Substitutions in a minibinder against an MreB/Mrl family protein

The target was a bacterial cell shape determining protein of the MreB/Mrl family.

Target sequence: MFSWLYNMFSSDMGIDLGTANTLVYVKGEGIVLAEPSVVAIEKSTGNVIAVGNEAKRMLGKVPNSIAAIRPMRDGVIADFETVEKMIRYFINKVHNKKLW

Starting binder sequence: DEAFVEAIAEAKKRKASMKKGRIKRLRLSDGSVAFVYLTPDDDLLINIVPASALGLVDAIDEDRPYSYEEAAAIFDERKARGLKRTVFVRVRDN

The predicted pose of the binder on its target:
């Protein structure tokens, strides 16, 4: 058995931070979140406007004031704070659903 | 929950500087400690112990290697004592 699959499903919570999608697994509940690893940022402030599904819908269709990026993708310059904000969004979403 | 967010983000930041098979301690802003194990497959196993419970856990030698089974058993013992849950994190940079 591939060890990383076994390890993820054996843990209380597993998170796969992929370049295209983020998956969150909760033991006893299965995969509770699967959303694109995409963040929409207001260029002038650096503030996050949207994450995940909503942000993906904005890819290539954003106003000039907003950037929609994939922070886990090779060749994309994304600061650590932006990645942290994406992780926070996903974890808070799982928590607010009382799934974990 | 904010402790888990902080721990995951900080562990990702530190991953490139960690050695496989080692457990590192990361002090979190609320006084909790995240124990982060870098698996042989470059995944992360994270166990968070609140500041109030640090005296209940055994010391970790950050300089010795642990097998996955050893690290998991250490973290599972803490869970059995009612401490915070263990999170497995796979970080795909590309």
């Amino acid at each position: 058995m591939f060890s990383w699959l076994y390890n993820m499903f054996s843990s209380d919570m597993g998170i796969d931070l992929g370049t295209a999608n983020t998956l969150v697994y909760v033991k006893g509940e299965g995969i509770v979140l699967a959303e694109p690893s995409v963040v929409a940022i207001e260029k002038s402030t650096g503030n996050v406007i949207a994450v995940g599904n909503e942000a993906k819908r904005m890819l290539g269709k954003v106003p000039n004031s907003i950037a929609a990026i994939r922070p886990m993708r090779d060749g994309v310059i994304a600061d650590f704070e932006t990645v942290e904000k994406m992780i926070r969004y996903f974890i808070n979403k799982v928590h607010n659903k009382k799934l974990w | 929950d904010e402790a888990f967010v902080e721990a995951i983000a900080e562990a990702k930041k530190r991953k490139a500087s960690m050695k496989k098979g080692r457990i590192k301690r990361l002090r979190l802003s609320d006084g909790s400690v995240a124990f982060v194990y870098l698996t042989p497959d470059d995944d992360l196993l994270i166990n968070i112990v609140p500041a109030s419970a640090l005296g209940l856990v055994d010391a970790i030698d950050e300089d010795r290697p642990y097998s996955y089974e050893e690290a998991a058993a250490i973290f599972d013992e803490r869970k059995a004592r009612g401490l915070k849950r263990t999170v497995f994190v796979r970080v795909r940079d590309n």

All structures and binding effects were predicted computationally, and none was measured experimentally.

The predicted effect of R92F on binding was negative, so the starting design remained the incumbent. In binder strand 4, Arg92 had touched target Gly18 and formed a backbone hydrogen bond with Leu17. Phenylalanine contacted target Gly18 and Thr19 but lost that bond, suggesting that strand pairing mattered more than the added contact.

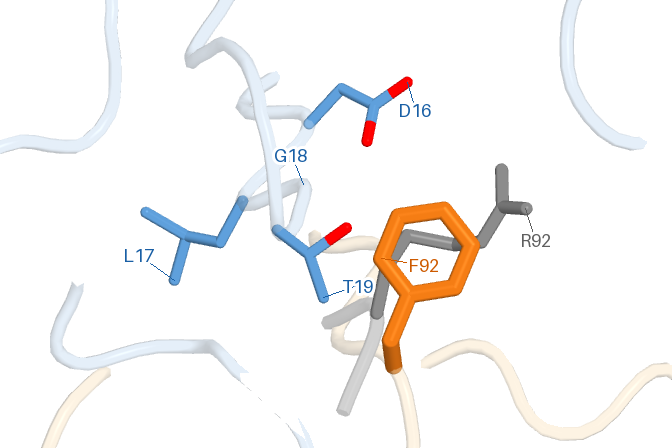
R92F near target Leu17, Gly18 and Thr19, with the old side chain gray, the new one orange and target residues blue. Throughout, dashed lines are the polar contacts of just the one model drawn; the description keeps to bonds found in a majority of the models.

Computed binding strength for the F88V variant seemed level with the incumbent, and Phe88 was retained. The smaller strand 4 side chain gave up target Met8 but still reached Trp4 and Asn7. Backbone hydrogen bonds to target Met13 and Ile15 survived, which may explain the tolerance.

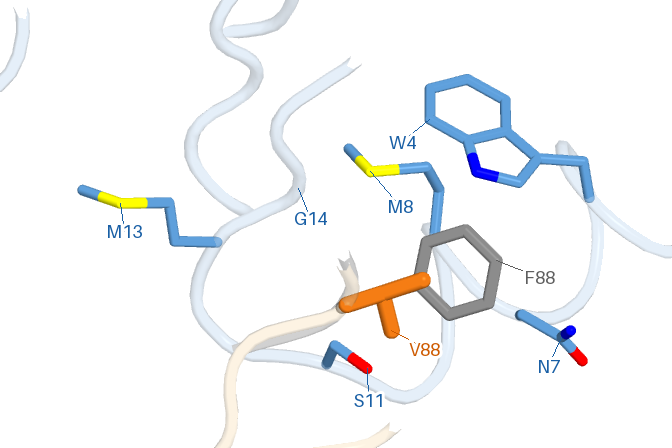
F88V with target Trp4, Asn7, Met8 and Met13.

In the K12L variant, the binder's modelled hold on the target was far stronger, and this became the incumbent. Lys12, in helix 1, had lain against target Met72 and Val83, whereas leucine contacted Leu17 and Ile77. These residues are all nonpolar, so leucine probably supplied hydrophobic packing without the cost of burying a charge.

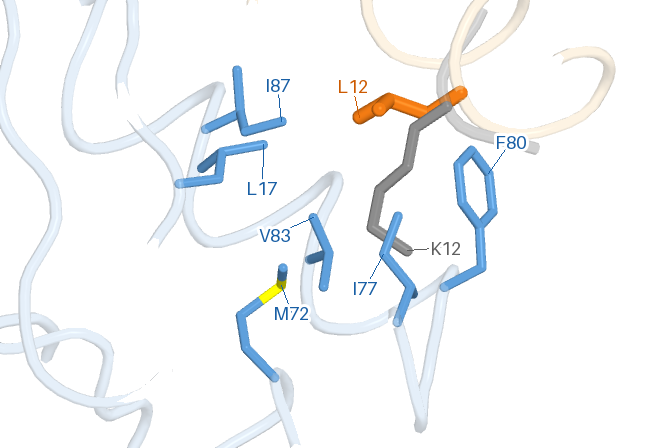
K12L among target Leu17, Met72, Ile77 and Val83.

The sequence containing F4L was predicted to bind the target more tightly and was carried forward. Phe4, in helix 1, had rested against target Trp100, while leucine engaged Met13 and Ile91. The branched side chain may have fitted better between the target's strand and helix than the flat ring did.

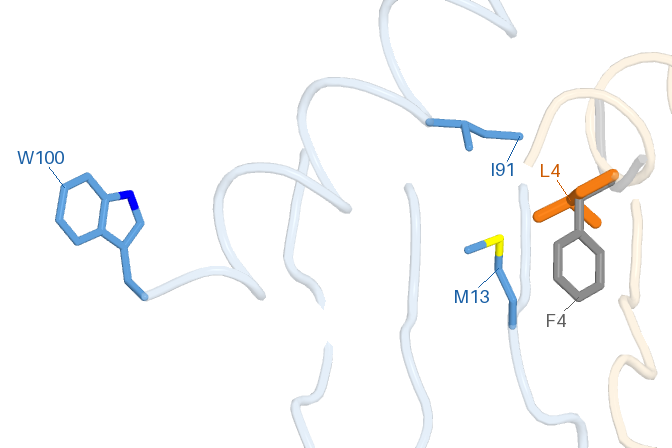
F4L with target Met13, Ile91 and Trp100.

Relative to the incumbent, K79R did not appreciably alter the predicted association and was set aside. In helix 3, both side chains formed a salt bridge with target Asp12 near the positively charged Lys27. Arginine added packing against both but left the charge balance unchanged.

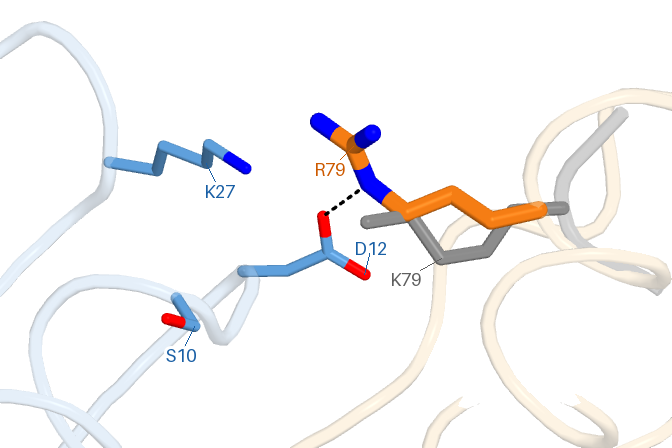
K79R beside target Asp12 and Lys27.

The computed effect of Y68D on binding was neutral, and the incumbent stood. Tyr68, in helix 3, had leaned on and hydrogen-bonded to target Asn7, whereas aspartate only grazed Ser3. The tyrosine contact apparently contributed little.

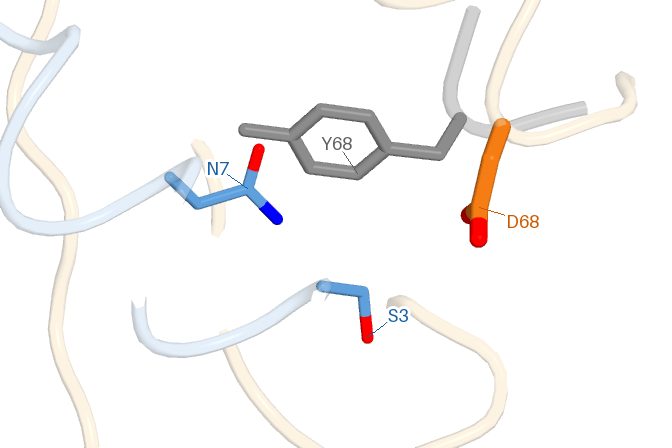
Y68D near target Ser3 and Asn7.

Predicted binding strength for the K84Y variant seemed level with the incumbent, so it was not adopted. Lysine and tyrosine alike only brushed target Asp12, consistent with a peripheral role for this binder loop position.

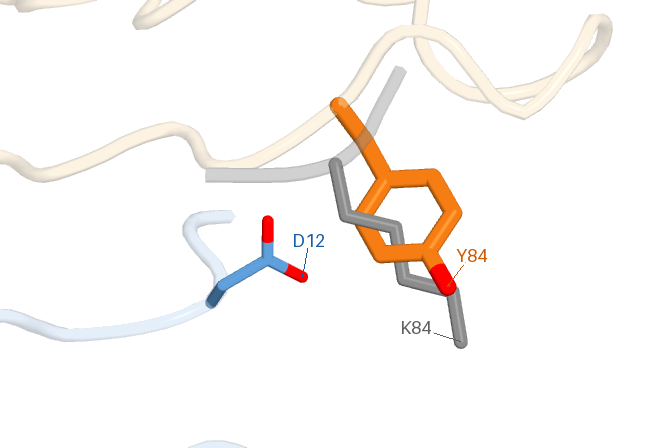
K84Y beside target Asp12.

In the T86N variant, the binder's modelled hold was essentially unchanged, and threonine stayed. This strand 4 position hydrogen-bonded to target Asp12 and Met13 through its backbone, and asparagine preserved those bonds.

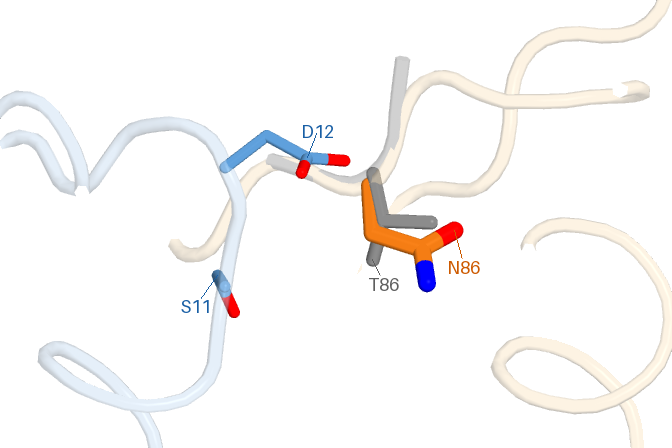
T86N with target Ser11 and Asp12.

The sequence containing A9M was predicted to bind more tightly and became the incumbent. Ala9, in helix 1, had reached only target Glu84, but methionine extended to Phe80 and Val83 as well. Its long, flexible side chain probably covered hydrophobic surface that alanine had left open.

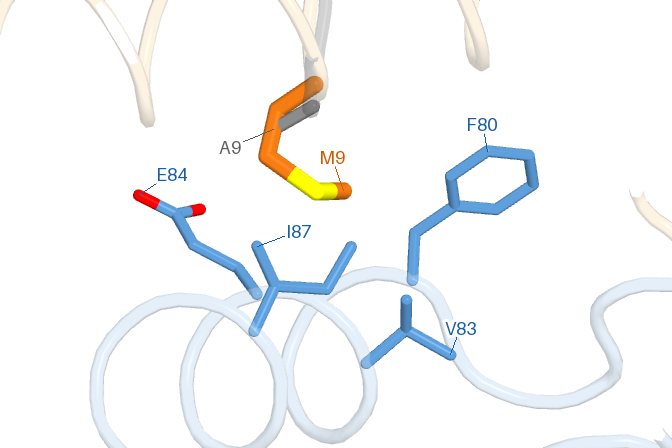
A9M against target Phe80, Val83 and Glu84.

Relative to this new incumbent, Y68D did not alter the computed association and was not kept. Aspartate again gave up the hydrogen bond to target Asn7, this time without any lasting contact in its place, supporting the view that the bond was dispensable.

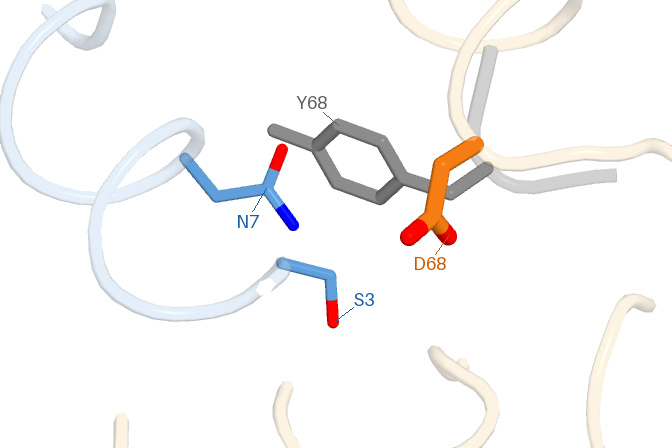
Y68D with target Ser3 and Asn7.

The predicted effect of K79R in the same background was neutral, and lysine remained. Arginine reproduced both the salt bridge to target Asp12 and the proximity to Lys27, so the two basic residues appeared interchangeable.

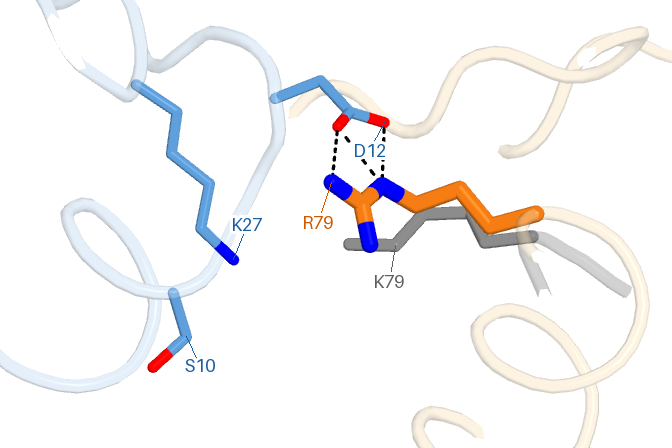
K79R near target Ser10, Asp12 and Lys27.

Computed binding strength for the V5E+V87A variant seemed lower than for the incumbent, and the pair was dropped. In helix 1, Glu5 replaced valine's packing against target Arg88 with a salt bridge, but binder Glu2 lost its own bridge to that arginine. In strand 4, Ala87 scarcely reached target Met13, which valine had contacted. Binder Leu4 and Ile8 also parted from target Ile91 and Ile87, respectively. Poorer hydrophobic packing was a plausible cause, although new contacts formed elsewhere and neither substitution was isolated.

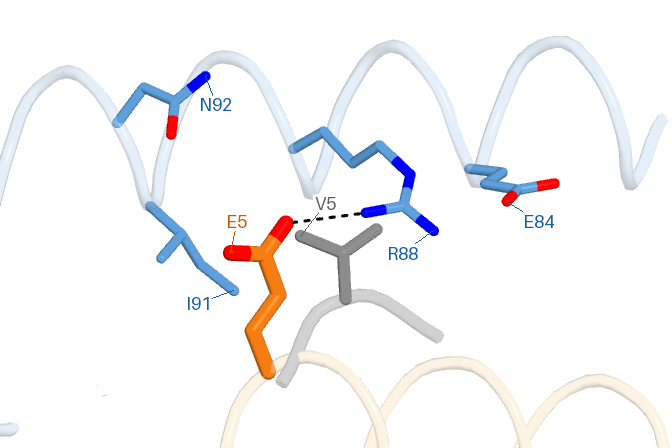
V5E with target Glu84, Arg88 and Ile91.

In the D1G+D41N variant, the predicted hold on the target was unchanged, and neither substitution was retained. Binder Asp1 had made only glancing contact with target Asn92 and Trp100, leaving glycine little to lose. At loop position 41, asparagine kept the hydrogen bond to target Ser3, which evidently needed no charge.

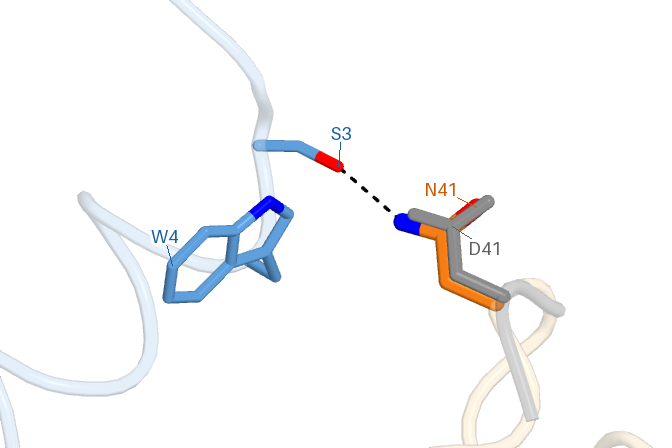
D41N near target Ser3 and Trp4.

The sequence containing I8N+V91N was predicted to bind more loosely and was discarded. In helix 1, Asn8 lost isoleucine's contact with target Ile87. In strand 4, Asn91 still met target Leu17, but neighboring binder Arg92 lost its backbone hydrogen bond to that residue. Polar amides probably suited these nonpolar sites poorly, though their separate effects were unresolved.

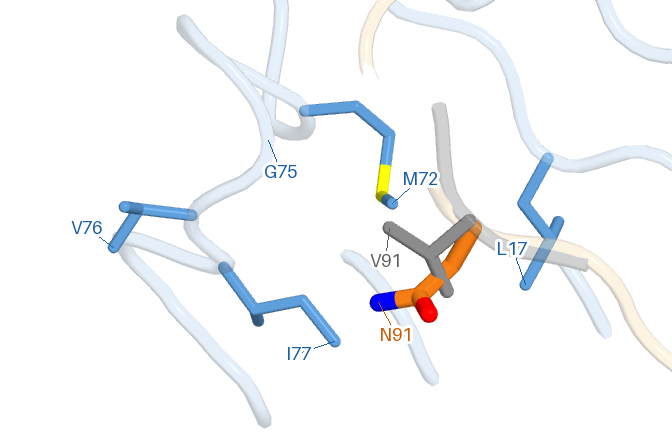
V91N among target Leu17, Met72 and Ile77.

Relative to the incumbent, V5W greatly weakened the modelled association and was rejected. Valine had contacted target Arg88, while tryptophan also met Glu84 and Ile87 and hydrogen-bonded to the Glu84 backbone. However, binder Leu4 lost target Ile91, and binder Met9 lost target Phe80 and Val83. The bulky ring likely made its own contacts at the expense of the fit of helix 1.

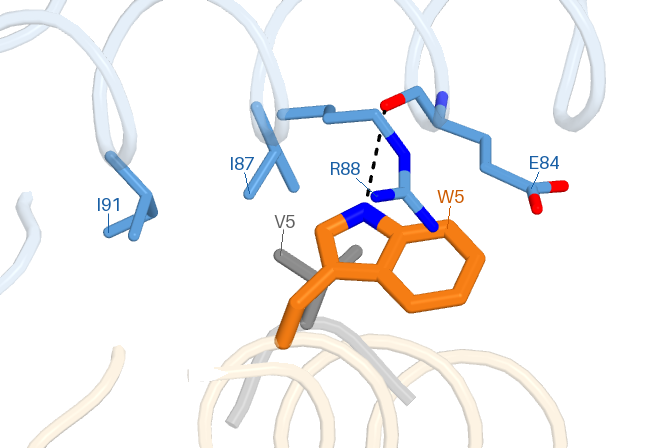
V5W beside target Glu84, Ile87 and Arg88.

The predicted effect of Y68D+K84S on binding was positive, and both substitutions were carried forward. Binder position 68 exchanged target Asn7 for Phe2, while Ser84 gave up lysine's marginal contact with target Asp12. Elsewhere, binder Lys79 and Asn94 gained hydrogen bonds to the backbone of target Ser10 and Asn21, respectively. Because Y68D alone had been neutral, the gain presumably required K84S, by itself or in combination, but the contacts did not clearly explain why.

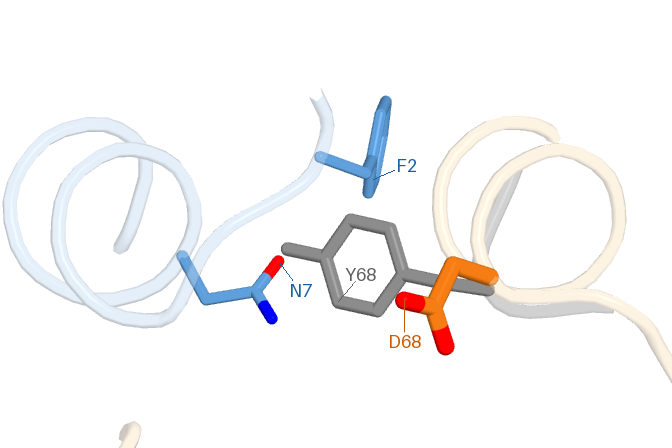
Y68D with target Phe2 and Asn7.

Computed binding strength for the D1S+L12P variant seemed level with the incumbent, which was retained. Binder Ser1 lay against target Trp100, which aspartate had only skimmed, and Pro12 preserved leucine's contact with target Ile77. Proline usually disrupts helices, but its nonpolar ring may have sufficed here. Compensation between the substitutions could not be excluded.

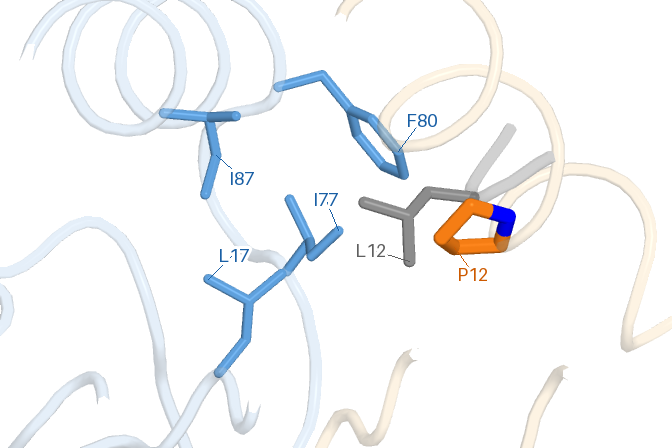
L12P among target Leu17, Ile77 and Phe80.

In the E2Y variant, the binder's predicted hold was unchanged, and glutamate was kept. Tyrosine made no persistent target contact from this helix 1 position, forfeiting the salt bridge to target Arg88. That bridge seemed to add little, as is common for ion pairs exposed to water.

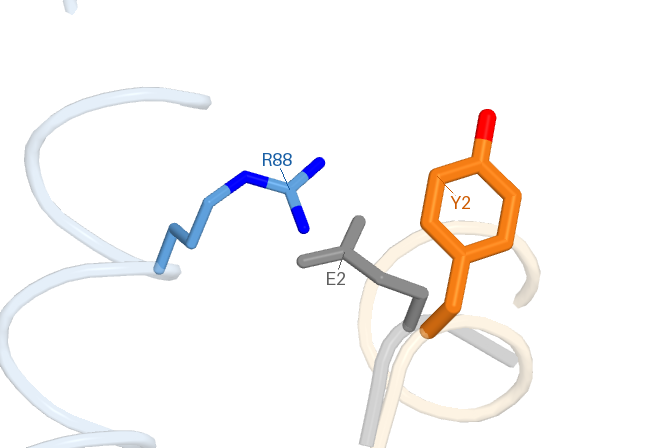
E2Y near target Arg88.

The best design overall carried F4L+A9M+K12L+Y68D+K84S. It was predicted to bind far better than the starting design, and its interface was modelled with confidence.

Final binder sequence: DEALVEAIMEALKRKASMKKGRIKRLRLSDGSVAFVYLTPDDDLLINIVPASALGLVDAIDEDRPYSDEEAAAIFDERKARGLSRTVFVRVRDN

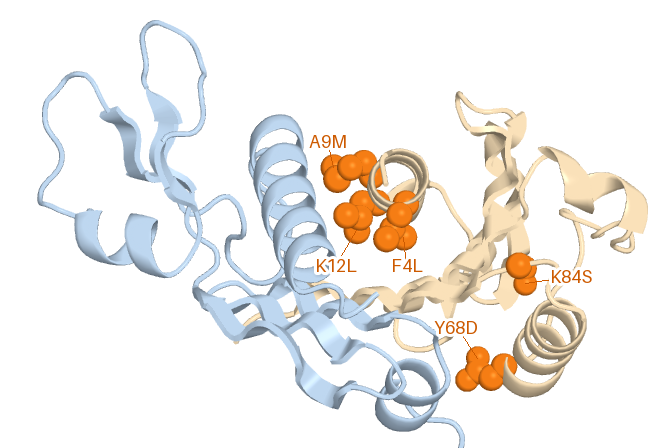
The final complex, with the target pale blue, the binder pale orange and side chains that differ from the start as orange spheres.

Taken together, the predictions favored a binder that combined a hydrophobic helix face with a backbone-paired strand. On helix 1, they favored leucine at position 4 against target Met13, Ile91 and Trp100, methionine at position 9 against target Phe80 and Val83, and a nonpolar residue at position 12 against target Ile77. A compact valine at position 5 and isoleucine at position 8 completed that face. On strand 4, they favored intact backbone hydrogen bonds from positions 86, 88, 90 and 92 to the target segment from Asp12 to Thr19, with valines at positions 87 and 91. The evidence for positions 8, 87 and 91 came only from paired substitutions.

At the periphery, binder Asp68 and Ser84 were favored as a pair, while positions 1, 2, 41 and 79 tolerated the replacements tried. The predictions argued against lysine at position 12, tryptophan-like bulk at position 5, polar or undersized side chains at the hydrophobic contacts, and substitutions that cost the backbone hydrogen bond between binder position 92 and target Leu17.